Target, large ribosomal subunit protein uL24 from Similichlamydia: MSAKWIRVGDLVRILSGKDKGKTGKVLARKGLRVVVEGMNKKTKHVKKSGPEGKGSILSIESPVHISNVSLCFEDGSLLKLRVREHVSGTKELIWTNVSGEVQVFRTIRKARVVTV

Starting binder: DEIEVNGKKYSVEVISDEEEFKKSRKKYKERGYDVKEYEVEGKKGKKAYLLRFEKDGKISWMFLLKKGKDVIVNQLKNLSLREVLIILIFFFDF

A model of the two together, with the target as the first chain:
């Protein structure tokens, strides 16, 4: 349940619908919706109104709800992330590799410099 | 104020002024910009009018959204029409 940690540039796997099982880079995020490269394409009709007024049809990625995507490795396997917080206030997103070793995926908050 | 698409950040200034949109077409042409104009239909009959200004390899965009706010995207990067449409659909509920 790591949906709130998905950022632009992250690789995700689609969990449902016609694109299920495909992976793509997050192009944009707003709240609980993301646009994923190559996914959920819809047709838009564009009319060029200037000196060359011709129409065209474009296939454009539309938003998907974040519950339908999950962070993944480059091979498409899912990332299982959890939060580790240090006494300093530093927060990290971590995962456990196949050897049982804890790995840091991302630091989401650095410790405050309070005393100096 | 700032939006991020495909790892690039863009400054967006929202202006609720249709007259500024109309003036900008003439103003930029008079200043020597290449000006391209587009009309795009969105959901439920919504329409967006787009101006693309190009000079010296720099591109900027201006949008007018029916039932929405005028939007000015002032960028020095080469933003494609496709990327503009992603912005409209996603950030402006087009």
């Amino acid at each position: 349940m790591s949906a709130k940690w998905i950022r632009v540039g992250d690789l995700v796997r689609i969990l449902s619908g016609k694109d299920k099982g495909k992976t793509g880079k997050v192009l944009a995020r707003k709240g609980l919706r993301v646009v994923v490269e190559g996914m959920n394409k819809k047709t838009k009709h564009v009319k060029k109104s200037g000196p060359e007024g011709k129409g065209s049809i474009l296939s454009i990625e539309s938003p998907v709800h974040i519950s339908n995507v999950s962070l993944c490795f480059e091979d498409g396997s899912l990332l299982k992330l959890r939060v580790r917080e240090h006494v300093s206030g530093t927060k990290e997103l971590i995962w456990t590799n196949v050897s049982g070793e804890v790995q840091v995926f991302r630091t989401i908050r650095k410790a405050r410099v309070v005393t100096v | 104020d700032e939006i991020e698409v495909n790892g690039k950040k863009y400054s967006v200034e929202v202006i609720s002024d249709e007259e500024e949109f109309k003036k900008s077409r003439k103003k930029y042409k008079e200043r020597g910009y290449d000006v391209k104009e587009y009309e795009v239909e969105g959901k439920k009959g919504k329409k967006a009018y787009l101006l693309r200004f190009e000079k010296d390899g720099k591109i900027s965009w201006m949008f007018l959204l029916k039932k929405g706010k005028d939007v000015i995207v002032n960028q020095l990067k080469n933003l494609s029409l496709r990327e503009v449409l992603i912005i409209l659909i996603f950030f402006f509920d087009f």

All structures and effects described here come from computation, and none has been measured by experiment.

## Step 1: Helix 2 and the tail

Problem: How does L85->Y + D93->L compare with the reference, the best design so far, which for now is the starting binder?

Solution: It ranks worse. Binder L85 rests against target I60, while D93 has no steady partner. The variant cannot be placed reliably on the target, so contacts cannot show which substitution is responsible.

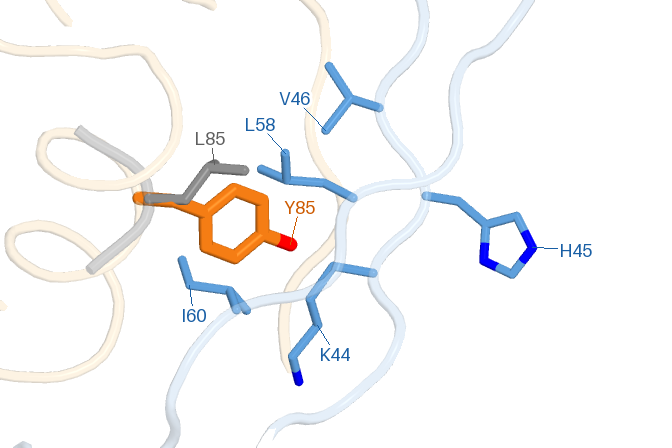
L85->Y near target V46, L58 and I60, with the old side chain gray, the new one orange and target residues blue. Only one of the repeated predictions is pictured each time, with dashes for its possible hydrogen bonds; some don't hold up in repeat predictions, and the text doesn't count them.

## Step 2: A loop and strand 4

Problem: What does G7->A + K43->S do?

Solution: The ranking is about the same. Before and after, binder position 7 only grazes target V8, and position 43 only grazes target K44. Binder N6 loses its hydrogen bond to target K25, apparently at little cost.

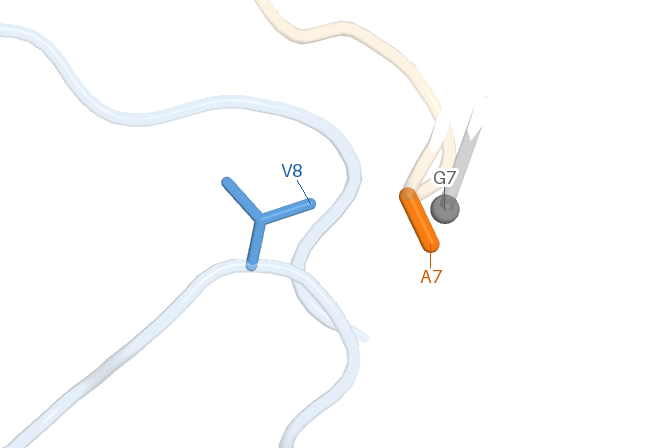
G7->A beside target V8.

## Step 3: Strand 1

Problem: How does I3->V + E4->D fare?

Solution: It ranks far better and becomes the reference. Binder V3 lies against target K30, where I3 had no steady contact. D4 still touches target V8 and adds a backbone hydrogen bond with R29. Binder F90 and F94 gain backbone hydrogen bonds to target R33 and K44, respectively, though N6 and F91 lose some contacts. The shorter side chains may let strand 1 pair more closely with the target.

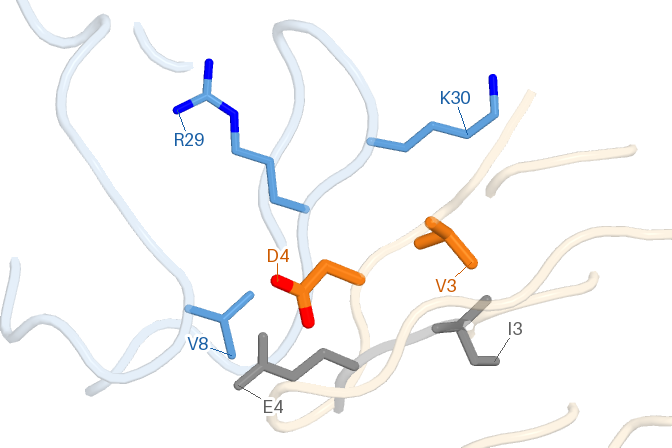
I3->V + E4->D with target V8, R29 and K30.

## Step 4: Histidines in strand 4

Problem: What follows from E37->H + Y38->H?

Solution: Predicted binding hardly changes. Binder position 37 trades a backbone hydrogen bond with target S49 for packing against it. Y38 covers target V46 and K48, whereas H38 merely brushes V46, which suggests the tyrosine's coverage is dispensable.

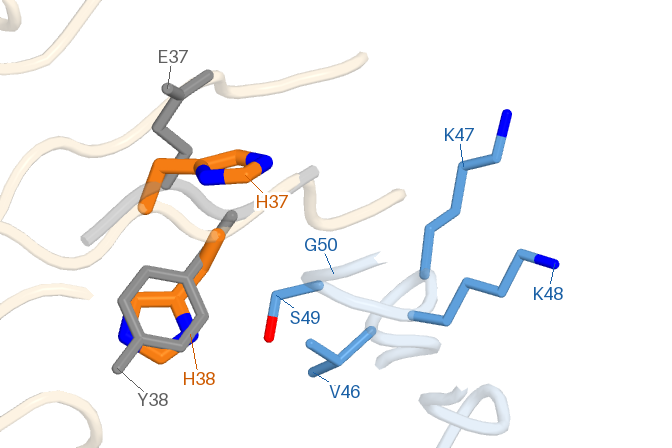
E37->H + Y38->H along target V46 to G50.

## Step 5: Charges in strand 4

Problem: What is the effect of E39->K + K43->D?

Solution: The variant ranks level with the reference. Binder position 39 keeps its backbone hydrogen bond with target K47, which needs no particular side chain. Binder D43 and D93 form salt bridges with target K44 and R33, respectively, without a net gain.

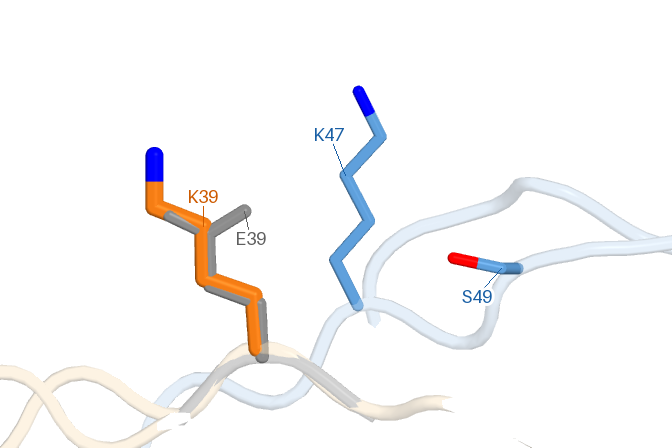
E39->K near target K47 and S49.

## Step 6: Strand 4 and helix 2

Problem: How does K36->V + F90->Y perform?

Solution: It underperforms badly in silico. Binder V36 touches target K48 just as K36 does. F90, however, fills a patch spanning target A28 to K30, R33 to V35 and P63, of which Y90 retains only A28 and V35. Strand 1 also loses its contacts with target R29 and K30. The added hydroxyl may fit poorly among these nonpolar surfaces.

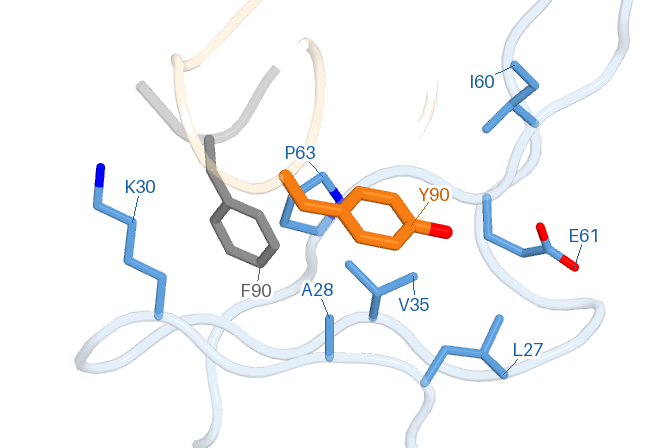
F90->Y among target residues including A28, K30, V35 and P63.

## Step 7: Larger side chains

Problem: What comes of E37->R + F91->W?

Solution: The variant is expected to be a weaker binder. Its R37 keeps the backbone bond with target S49 and adds packing there, while W91 lies on target K30 as F91 does. These contacts do not explain the decline.

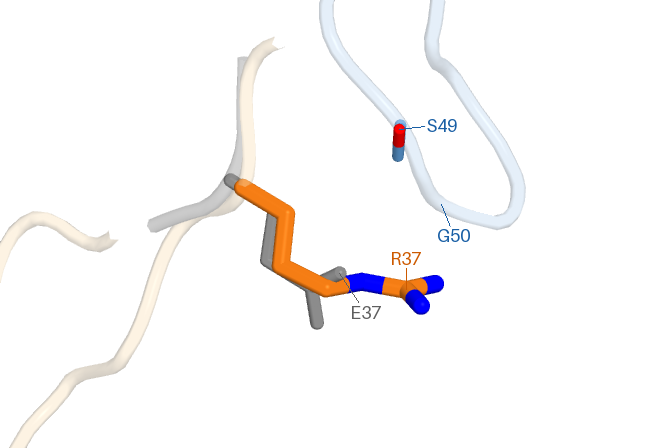
E37->R beside target S49 and G50.

## Step 8: Positions 7 and 38

Problem: Where does G7->V + Y38->H rank?

Solution: It ranks far worse. Binder V7 now presses on target V8, H38 keeps V46 but loses K48, and F90 loses its bond to target R33. Since H38 is tolerated in step 4, suspicion falls on the branched valine, which may strain a loop that accepts glycine or alanine.

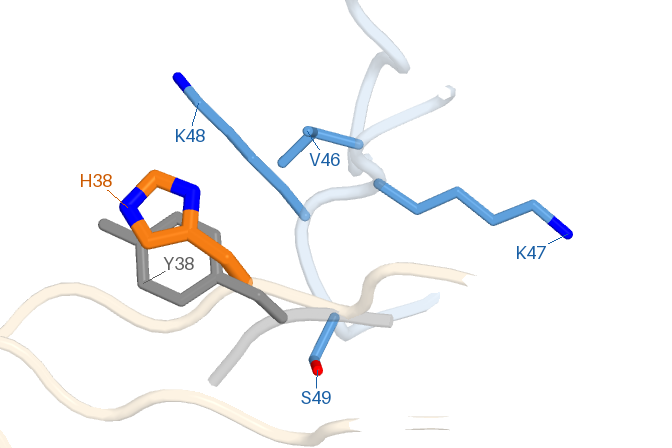
Y38->H along target V46 to S49.

## Step 9: The N-terminus and helix 2

Problem: What happens with E2->K + F90->E?

Solution: The pair is predicted to diminish binding sharply. Binder position 2 only skims the target near K30 in either form. E90 keeps target K30, V35 and P63 but loses the rest of the patch and the bond to R33. Burying a charge against valine and proline is probably costly.

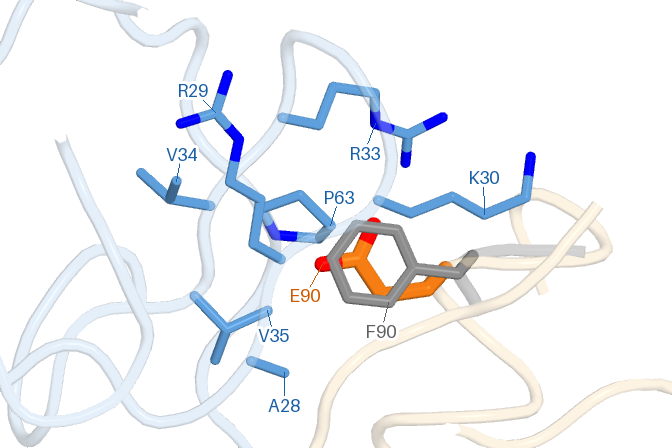
F90->E with target A28 to K30, R33 to V35 and P63.

## Step 10: Neutral polar side chains

Problem: How does E37->T + F90->Q compare?

Solution: It falls far short of the reference in silico. Binder T37 preserves the backbone bond with target S49. Q90 touches target K30, V35 and P63 and bonds to the R33 backbone, but strand 1 loses its contacts with R29 and K30. Even uncharged, a polar group seems ill suited to position 90.

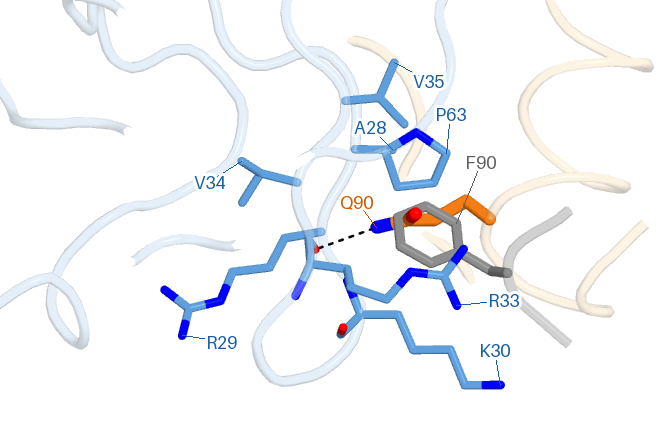
F90->Q with target residues including K30, R33, V35 and P63.

## Step 11: Strands 1 and 4

Problem: What does V5->A + E41->V bring?

Solution: A much weaker binder is expected. Binder position 5 still just reaches target L27 and A28, and position 41 keeps its backbone hydrogen bond with target H45. The contacts leave the drop unexplained.

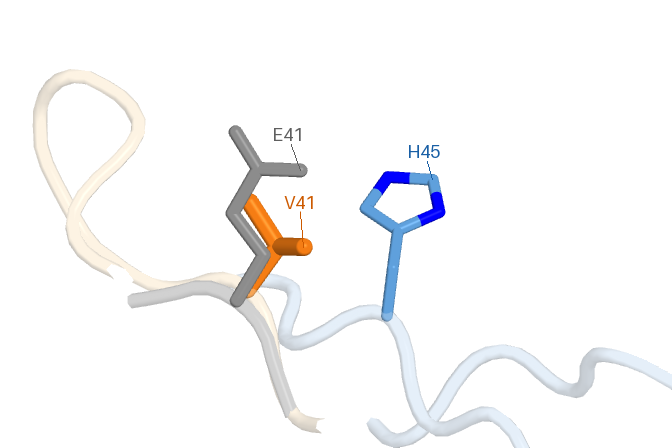
E41->V beside target H45.

## Step 12: Positions 4 and 90

Problem: What is the result of D4->Y + F90->E?

Solution: It ranks far worse, and no dependable bound structure emerges. Both substitutions hit binder residues that hold the target: D4 at V8 and R29, and F90 at the patch around V35. E90 also accompanies a large loss in step 9, so the tyrosine's share is unknown.

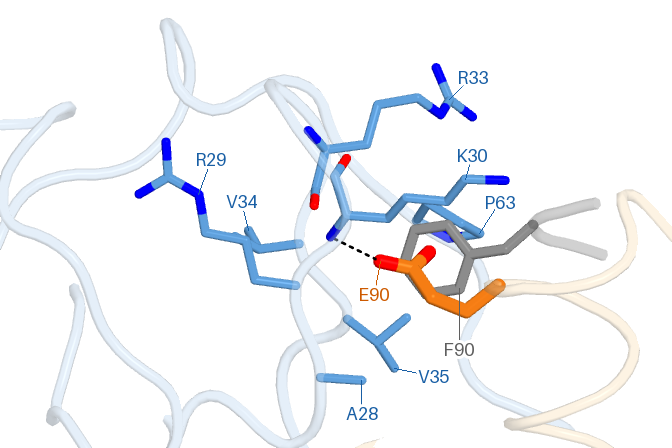
F90->E with target residues including A28, V35 and P63.

## Step 13: Neighbors in helix 2

Problem: How does I89->M + F90->L do?

Solution: It performs on a par with the reference in silico. Binder M89 keeps target K44 and P63, adds I60 and S62, and bonds to R33 through the backbone. L90 covers most of the phenylalanine's patch and retains its bond to target R33, suggesting that an aromatic ring is unnecessary.

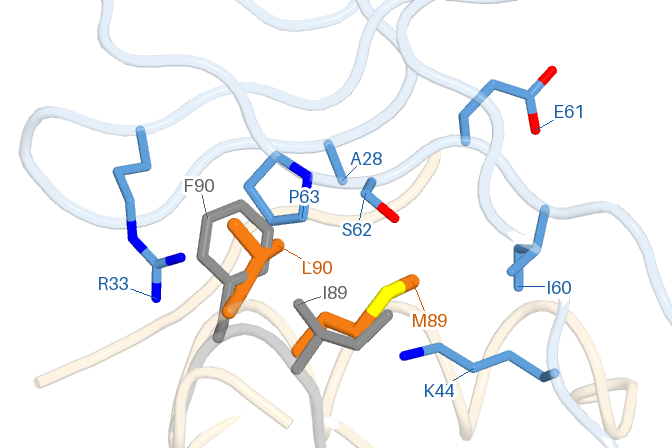
I89->M + F90->L with target A28, R33, K44 and I60 to P63.

## Step 14: A loop and the C-terminus

Problem: What does N6->E + F94->L change?

Solution: Predicted binding is greatly diminished. Binder E6 keeps the backbone bond with target L27 and adds packing, but L94 loses the terminal bond to target K44. Strand 1's contacts with target R29 and K30 vanish, as does binder R82's bond to target S59. Either substitution could be unsettling the interface.

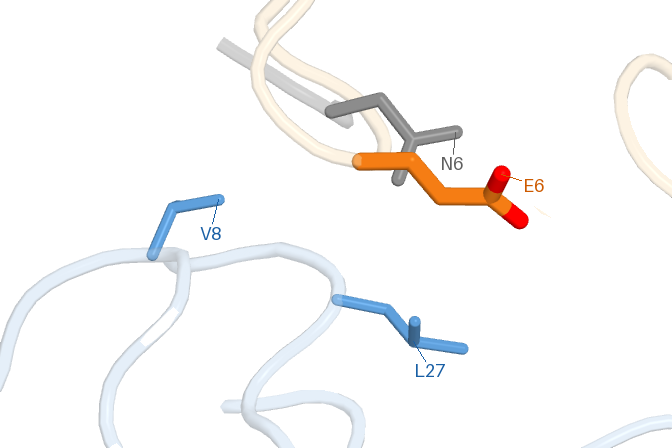
N6->E near target V8 and L27.

## Step 15: Leucines in strand 1 and helix 2

Problem: How does V5->L + F90->L turn out?

Solution: It outperforms the reference in silico and replaces it. Binder L5 sits against target A28, which the shorter valine scarcely reaches. L90 holds target K30, V35 and P63 and the bond to R33, but leaves A28. The leucines may complement each other, with L5 covering surface that L90 vacates.

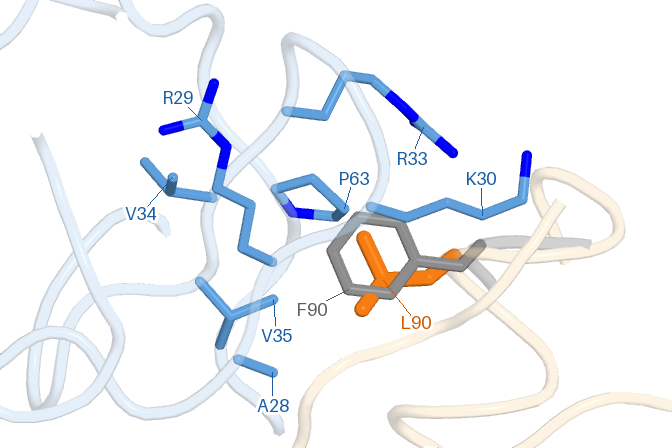
F90->L with target A28 to K30, R33 to V35 and P63.

## Step 16: Positions 4 and 5

Problem: What is the outcome of D4->E + L5->V?

Solution: Restoring these starting residues ranks worse. Binder E4 keeps target V8 but loses the backbone bond with R29, V5 only grazes A28, and V3 leaves K30. Binder L90 spreads onto target A28 and R29, apparently without making up for the looser strand.

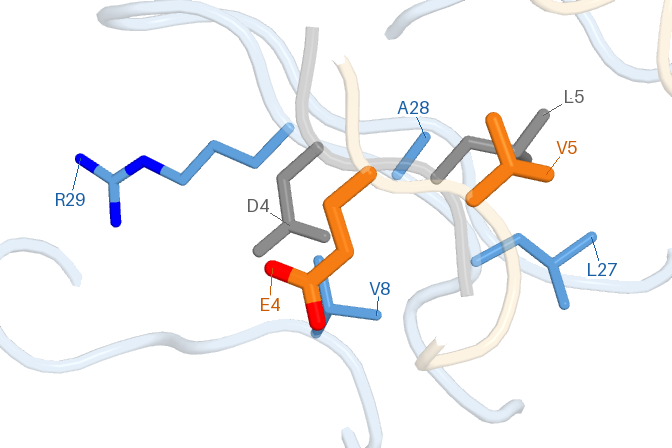
D4->E + L5->V with target V8 and L27 to R29.

## Step 17: Strand 1 and helix 2

Problem: How does D4->G + L81->E rank?

Solution: It ranks far worse. Binder G4 loses the packing on target V8 and the bond with R29, perhaps because glycine makes the strand too flexible. E81 gives up the nonpolar packing of L81 on target L58. Binder V3 also leaves target K30, and L90 loses its bond to R33.

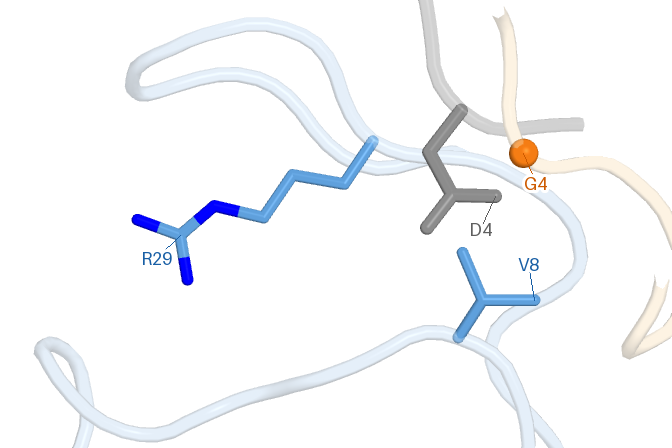
D4->G near target V8 and R29.

## What the target favors

The best design comes from step 15 and carries I3->V + E4->D + V5->L + F90->L. It ranks far better than the start, with a confidently predicted interface.

Final binder: DEVDLNGKKYSVEVISDEEEFKKSRKKYKERGYDVKEYEVEGKKGKKAYLLRFEKDGKISWMFLLKKGKDVIVNQLKNLSLREVLIILILFFDF

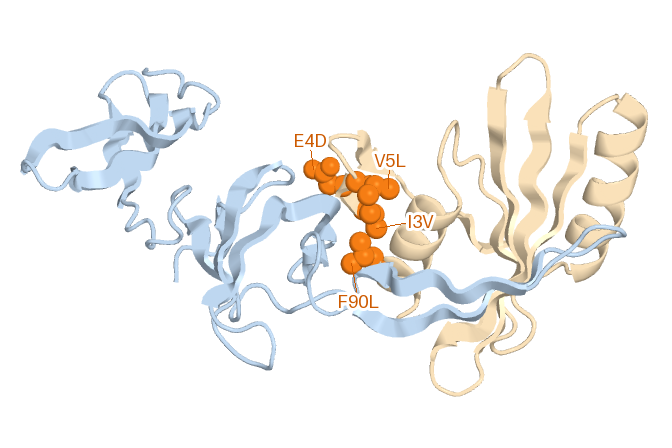
The final complex, with the target pale blue, the binder pale orange and side chains that differ from the start as orange spheres.

The predictions favor backbone pairing along two target strands, with nonpolar packing from helix 2. In binder strand 1, they favor V3 against target K30, a short D4 pairing with R29, and L5 reaching A28, followed by N6 pairing with L27 and a small residue at position 7. Binder positions 37, 39 and 41 pair with target S49, K47 and H45 through the backbone, and the first two tolerate some variation.

In helix 2, binder position 90 is best kept nonpolar, as leucine or phenylalanine, against target K30, V35 and P63. Binder L81, L85 and I89 cover target L58, I60 and P63, while R82 forms a salt bridge with target E61 and F94 bonds to K44.

The predictions argue against tyrosine, glutamate or glutamine at binder position 90, valine at position 7, and changes that loosen strand 1, and extra salt bridges bring no clear benefit. Because substitutions always come in pairs here, each single-position preference remains an inference.